The target was a MoaD family protein from Methanomicrobiales.

Target sequence: MMITIRAFARFREILGSETTGEVPEGTTLAALIEEIARKNPKMKASLYDDDGTMRRYIILMQNKKRVNHSEVESIILNDGDEIALYPPVAGG

Starting nanobody, numbered sequentially along the chain: DVQLVESGGGLVQAGGSLRLSCAASGFTSDRYVEYWGRQAPGKGREWVSGISQRSGGIAYASSVKGRFTISRDNAKNTLYLQMNNLKPEDTALYYCARADLDPGRPPINYWGQGTQVTVSS

Structure prediction before any mutation:
Amino acid sequence: MMITIRAFARFREILGSETTGEVPEGTTLAALIEEIARKNPKMKASLYDDDGTMRRYIILMQNKKRVNHSEVESIILNDGDEIALYPPVAGG
Amino acid sequence: DVQLVESGGGLVQAGGSLRLSCAASGFTSDRYVEYWGRQAPGKGREWVSGISQRSGGIAYASSVKGRFTISRDNAKNTLYLQMNNLKPEDTALYYCARADLDPGRPPINYWGQGTQVTVSS
Repeated sequence: MMITIRAFARFREILGSETTGEVPEGTTLAALIEEIARKNPKMKASLYDDDGTMRRYIILMQNKKRVNHSEVESIILNDGDEIALYPPVAGG
Repeated sequence: DVQLVESGGGLVQAGGSLRLSCAASGFTSDRYVEYWGRQAPGKGREWVSGISQRSGGIAYASSVKGRFTISRDNAKNTLYLQMNNLKPEDTALYYCARADLDPGRPPINYWGQGTQVTVSS
């Protein structure tokens, strides 16, 4: 299934502003973010703490709706989903 | 060997409620996500709600938040979807599904046959 990834601010410089990619059906939002990190070490350092947990202040959007970090393991992506990544900012 | 069997669908008037059940058997992975999906006539599959075994996290599609509640009974290995305030646009084949997320291999997806939910106006 096809997913669009939008990156903002510092993440745009690492990933480009928009990337479209194919993922297996049944892919979770968590697995998508992990794949982004696996492919790009700068993204890995920006998304995750040293213990492997997602940094508290990352903002995630799915189809223009904010996603809580507690939900990422439970969300199965739909074909055509748009995922947006924003780097850490104050008040997260 | 593995099986997902849905039940609880039917015909209901708008504003009504239904509770879907999904009995699971034969699975061996302890790293998985269980979820409900639906497919309306002439449309693609839509994820509705999921629950992660690993974290216990729960998520809902925005179209059903506040109306649907996912839960499970671990003793019965059964997943539920309580659907309240049903609308005609909720009419679909509802299926339970499971994504096994074992390390070192791609996700393995399993789907039940589905149970029909029809909401009349």

All structures and binding outcomes described here were predicted by computation, and none was measured in an experiment.

The first variant carried A59V in the binder's CDR2, and predicted affinity decreased sharply. The alanine had nestled against target E71, S74 and I75, whereas the valine variant could not be placed reliably on the target. The site probably had room for a methyl group but not a branched side chain.

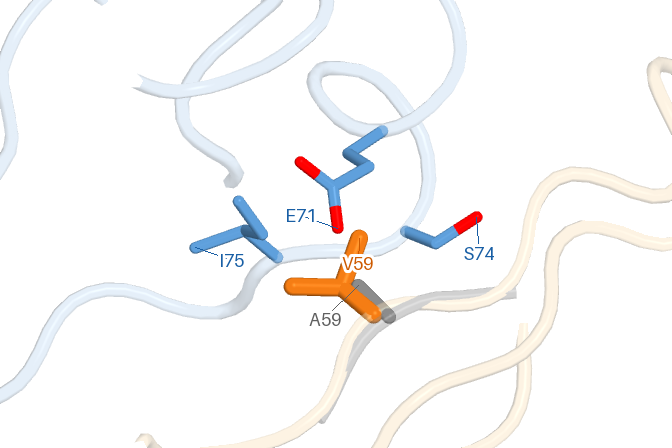
A59V overlaid on the earlier pose beside target E71, S74 and I75, with the old side chain gray, the new one orange and target residues blue. Only one of the repeated predictions is pictured each time, with dashes for its possible hydrogen bonds; some don't hold up in repeat predictions, and the text doesn't count them.

Y35G in CDR1, with R54F and S55G in CDR2, gave a far poorer predicted binder than the start. Binder Y35 had rested on target I76, while R54 grazed target E73 and S55 hydrogen-bonded to it. No dependable binding mode remained. Losing either the aromatic ring or the hydroxyl could have been costly, but the three effects were not separable.

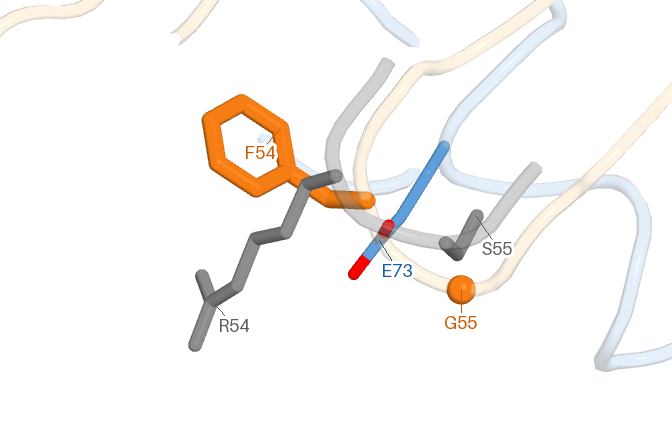
R54F and S55G overlaid on the earlier pose near target E73.

With G57H in CDR2, predicted binding was greatly reduced. The glycine had formed a backbone hydrogen bond with target S74, and the complex became uncertain without it. Such a bond draws two chains close together, which may have left little space for a ring.

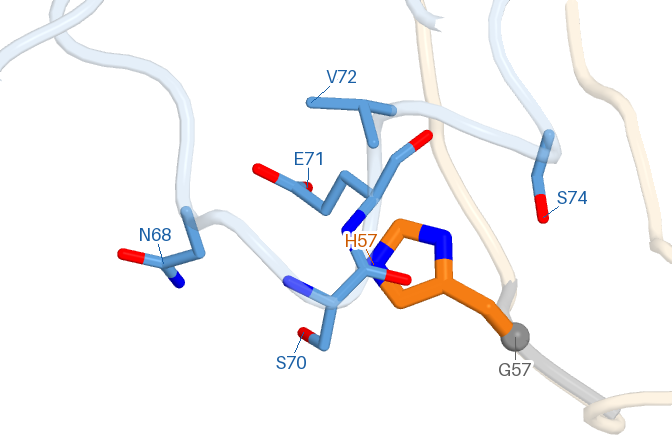
G57H overlaid on the earlier pose near target S70, E71 and S74.

The CDR2 combination I51N, G57Y and A59R was far inferior to the start by the score. Binder I51 had only brushed target S74, but G57 had hydrogen-bonded to that residue and A59 had fitted against it. The lack of a reliable complex was consistent with crowding at 57 and 59, although a cost from I51N could not be excluded.

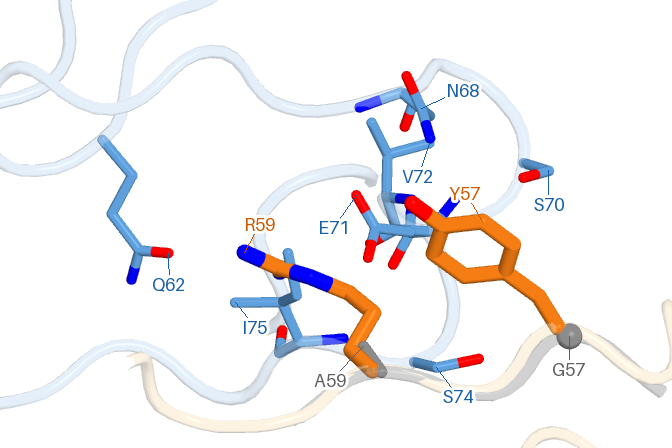
A59R and G57Y overlaid on the earlier pose near target E71, S74 and I75.

L101P in CDR3 increased predicted affinity, and this variant became the best design so far. The leucine had lightly touched target T28, and the proline made similarly faint contact with T28 and A31. Elsewhere, binder V33 came to rest against target S74. Proline restricts backbone rotation, so the benefit may have come from the shape of the loop.

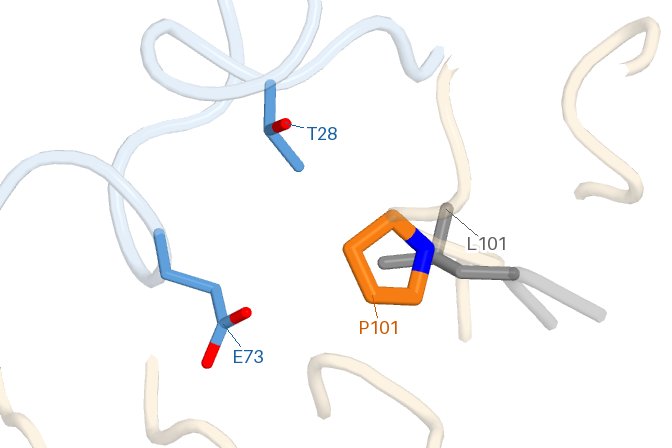
L101P with target T28 and E73.

Adding S52R in CDR2 and P107R and N109Q in CDR3 reduced predicted binding severely. Binder S52 had hydrogen-bonded to target E73 and S74, P107 had lain against target P24 and G26, and N109 had skimmed target E25 and G26. The variant had no convincing placement, perhaps because long arginines had replaced compact, closely fitted residues.

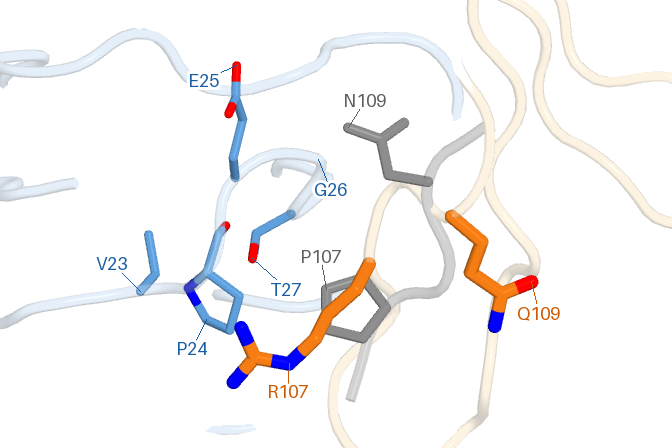
P107R and N109Q overlaid on the earlier pose beside target P24, E25 and G26.

S52K alone also made a much poorer predicted binder. The lysine stayed against target E73 and formed a salt bridge with it, but the serine's hydrogen bonds to E73 and S74 disappeared, as did the bond from binder S55 to E73. A complementary charge apparently could not replace a network of short polar side chains.

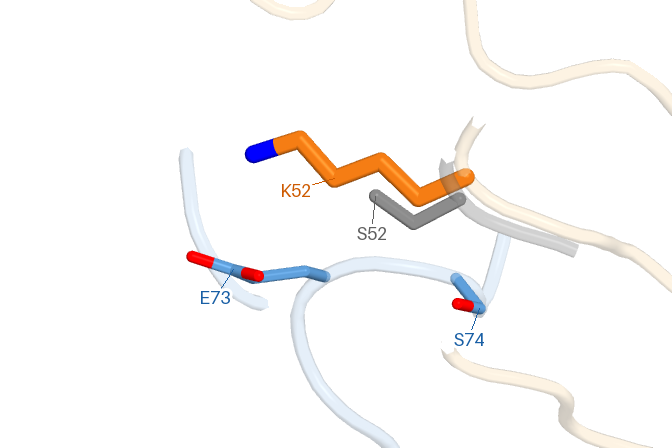
S52K with target E73 and S74.

Predicted affinity decreased steeply when I58A in CDR2 was combined with A99V and P101D in CDR3. Binder position 58 still grazed target E71 and S74, and 99 still met target G26. However, D101 had no lasting contact, and binder P107 lost its packing against target P24. Removing the proline may have rearranged CDR3, though this variant did not isolate that effect.

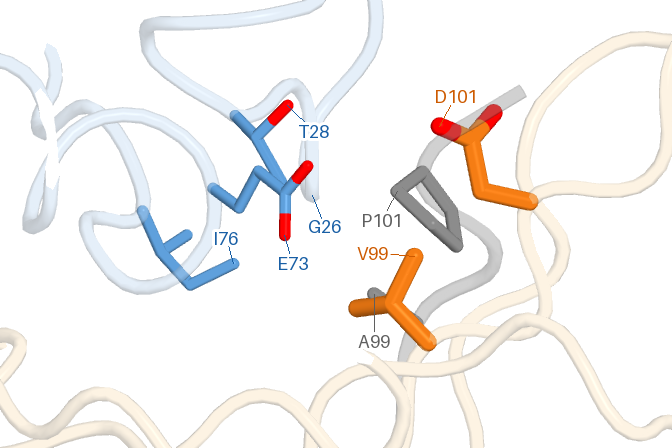
A99V and P101D with target G26, T28, E73 and I76.

A related variant, with I58P, A99V and P101L, was far inferior by the score. Binder P58 kept only a light touch on target E71, V99 sat against target G26, and L101 brushed target T28. Binder P107 again parted from target P24, suggesting a similar disturbance of the loop without establishing which mutation caused it.

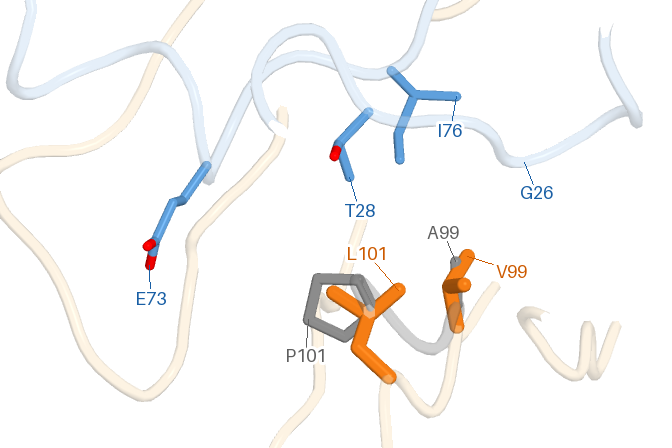
A99V and P101L with target G26, T28, E73 and I76.

G50Q in CDR2 caused a large decrease in predicted affinity. The glycine had scarcely reached target S74, yet with glutamine no trustworthy complex emerged. A residue with little direct contact can matter through the space it leaves, and that was plausibly the case here.

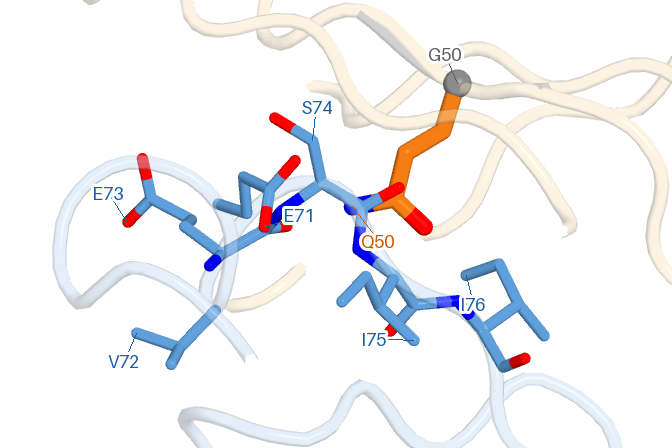
G50Q overlaid on the earlier pose beside target residues E71 to I76.

A59H produced a far poorer predicted binder. The alanine's fit against target E71, S74 and I75 gave way to an ill-defined complex. Since valine and histidine differ in chemistry but are both larger than alanine, size was the likeliest explanation.

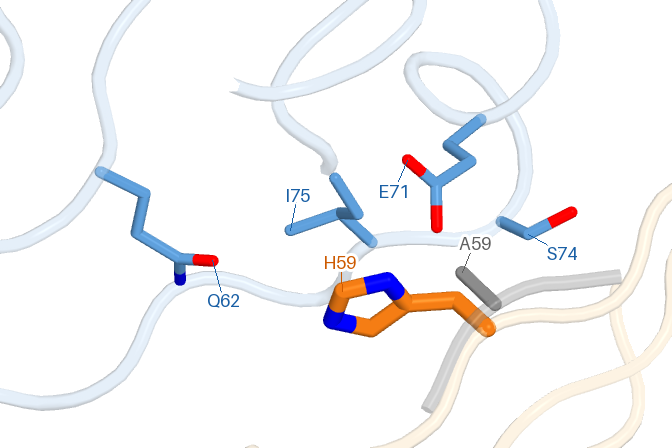
A59H with target Q62, E71, S74 and I75.

When I58P was made alone, predicted binding was reduced. Its marginal contacts with target E71 and S74 persisted, but binder S55 lost its hydrogen bond to target E73. Proline may have distorted the CDR2 backbone enough to displace that serine.

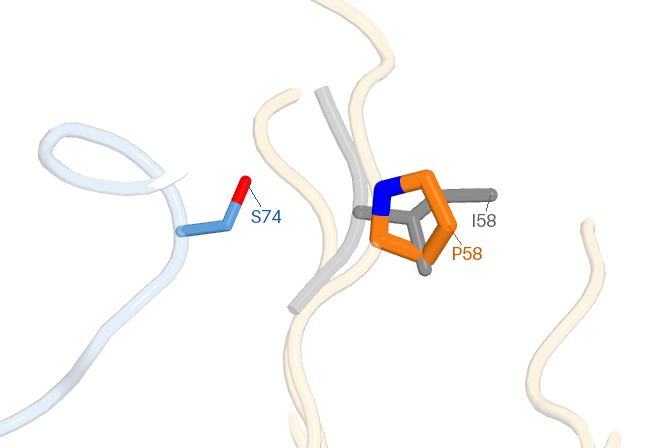
I58P beside target S74.

A99V by itself improved predicted binding and joined L101P in the best design so far. Both alanine and valine lay against target G26, so no new partner explained the gain. Glycine leaves its backbone exposed, and valine may have covered that surface more fully. The losses in the earlier combinations containing A99V therefore probably arose from the accompanying mutations.

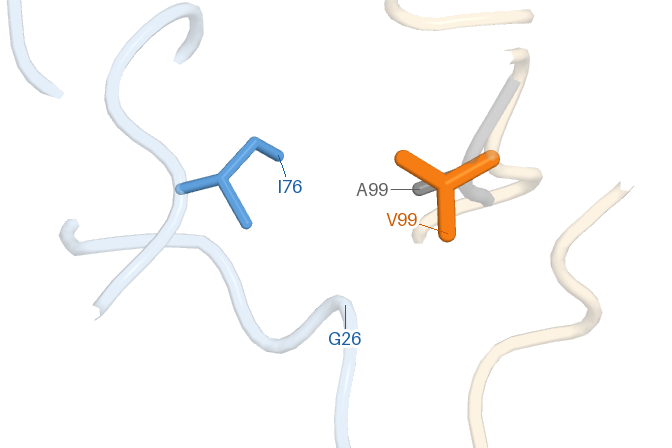
A99V with target G26 and I76.

P103R in CDR3 left predicted binding essentially unchanged and was not retained. The proline had just reached target E34, while the arginine found no stable partner. Placing a positive charge in the vicinity of a glutamate was not enough to create a salt bridge.

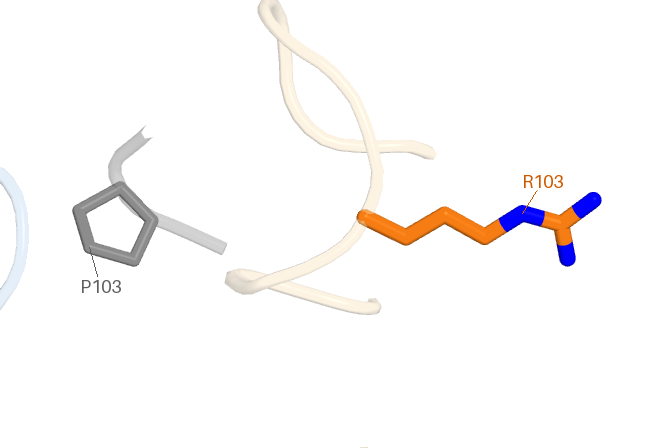
P103R with the old binder overlaid on the new pose and no target residue near enough to draw.

I58P, now made alongside V99 and P101, decreased predicted affinity markedly. Position 58 lost its faint contact with target S74, and binder S52 lost its hydrogen bond to target E73. In both single substitutions, this proline thus cost a serine bond to E73, supporting the idea that position 58 helped to hold CDR2 in shape.

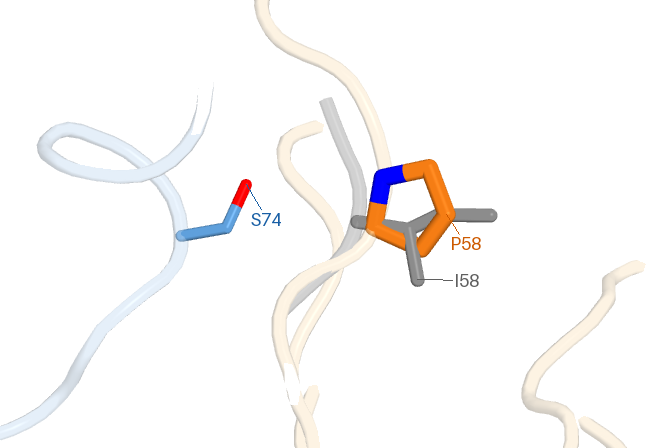
I58P and the neighboring target residue S74.

The V99L variant was inferior by the score. Leucine exchanged the valine's close fit on target G26 for glancing contacts with G26, T28 and I76, and binder V33 lost its packing on target S74. With both alanine and leucine faring worse than valine, the position appeared to suit an intermediate size.

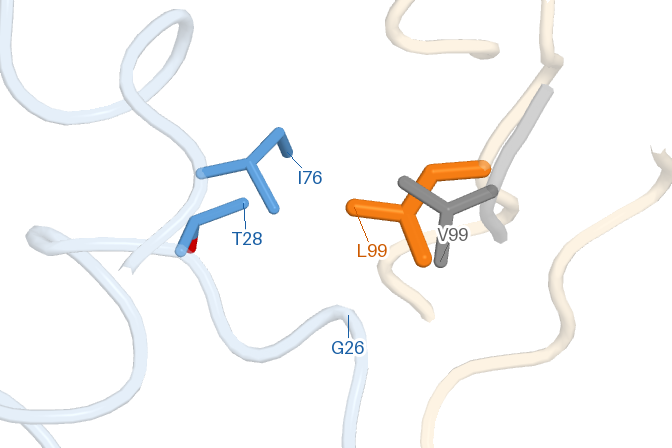
V99L with target G26, T28 and I76.

D30G in CDR1, together with P106R and N109I in CDR3, gave a better predicted binder, and all three were carried forward. Position 30 had no persistent target contact before or after. Binder R106 lay against target P24, which the proline had not engaged, and I109 traded a hydrogen bond to the backbone of target E25 for packing on E25 and G26. Binder S52 and P103 also gained packing on target E73 and A31, respectively. Fuller coverage of the target's P24 to G26 loop was a plausible cause, but no single mutation could be credited.

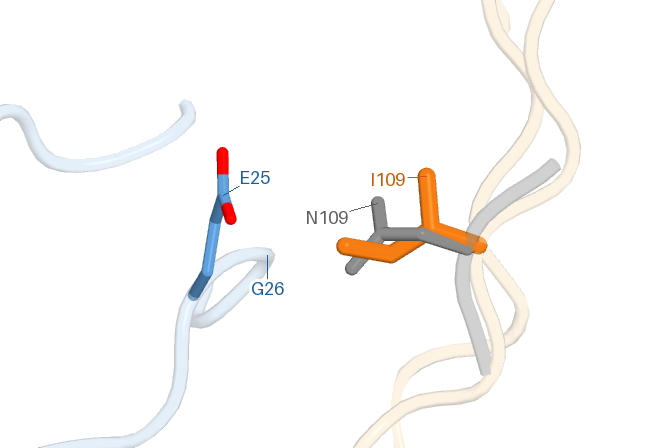
N109I with target E25 and G26.

Predicted binding was strongly reduced by P101L, P103R and R106E, all in CDR3. Position 101 still skimmed target T28, but 103 gave up target A31 and E34, 106 gave up target P24, and binder V33 no longer rested on target S74. Removing two prolines may have loosened the loop, and the new glutamate may have been unwelcome near an acidic surface.

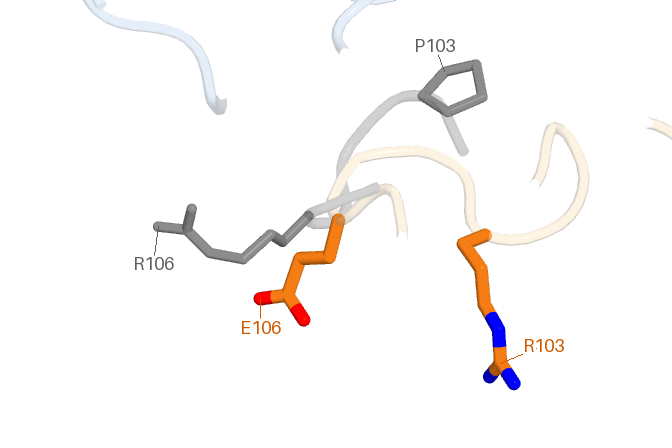
P103R and R106E with the old binder overlaid on the new pose and no target residue near enough to draw.

With I58A, predicted affinity decreased. Alanine touched target E71 and S74 lightly, just as isoleucine had, so the contacts did not explain the loss. The isoleucine may have supported CDR2 from within the binder.

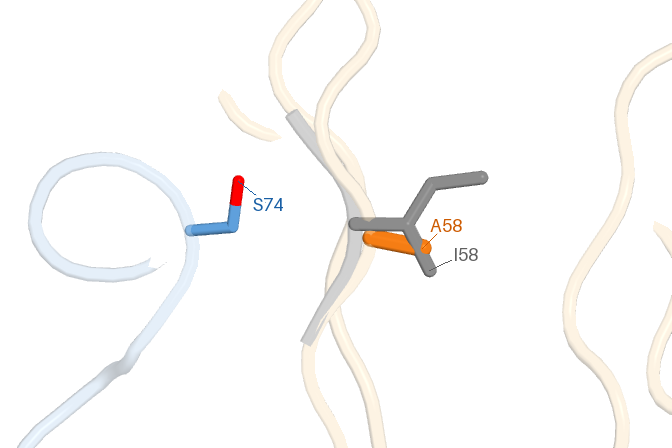
I58A beside target S74.

The best design overall carried D30G, A99V, L101P, P106R and N109I. It was a far better predicted binder than the start, and its interface was modelled with confidence.

Final sequence: DVQLVESGGGLVQAGGSLRLSCAASGFTSGRYVEYWGRQAPGKGREWVSGISQRSGGIAYASSVKGRFTISRDNAKNTLYLQMNNLKPEDTALYYCARVDPDPGRRPIIYWGQGTQVTVSS

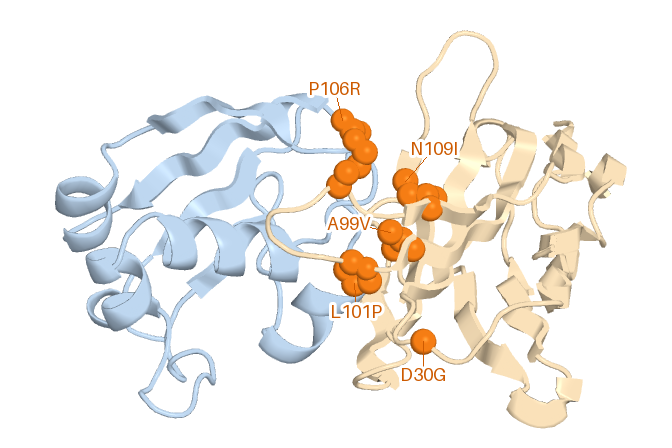
The final complex, with the target pale blue, the binder pale orange and side chains that differ from the start shown as orange spheres.

The predictions favored a binder that engaged two patches of this target. At the first, from target E71 to N78, they favored small CDR2 residues: glycine at 50 and 57, alanine at 59, and serines at 52 and 55 to hydrogen-bond with target E73, which also formed a salt bridge with binder R54. Isoleucine was preferred at 58 despite its slight contact. Binder V33, Y35 and W47 covered target S74, I75 and I76, although none of these was varied alone.

At the second patch, the target's P24 to G26 loop and nearby A31 and E34, the predictions favored close packing by CDR3. Valine at 99 and proline at 101 each helped individually, whereas R106 and I109 were supported only as part of a group. Binder P103 and P107 added packing, and the unvaried framework residues R45 and W111 held target E25. The changes to avoid, by these predictions, were added bulk at binder positions 50, 52, 57 and 59, proline or alanine at 58, and leucine at 99. Adding positive charge beside the target's glutamates was no substitute for a close fit.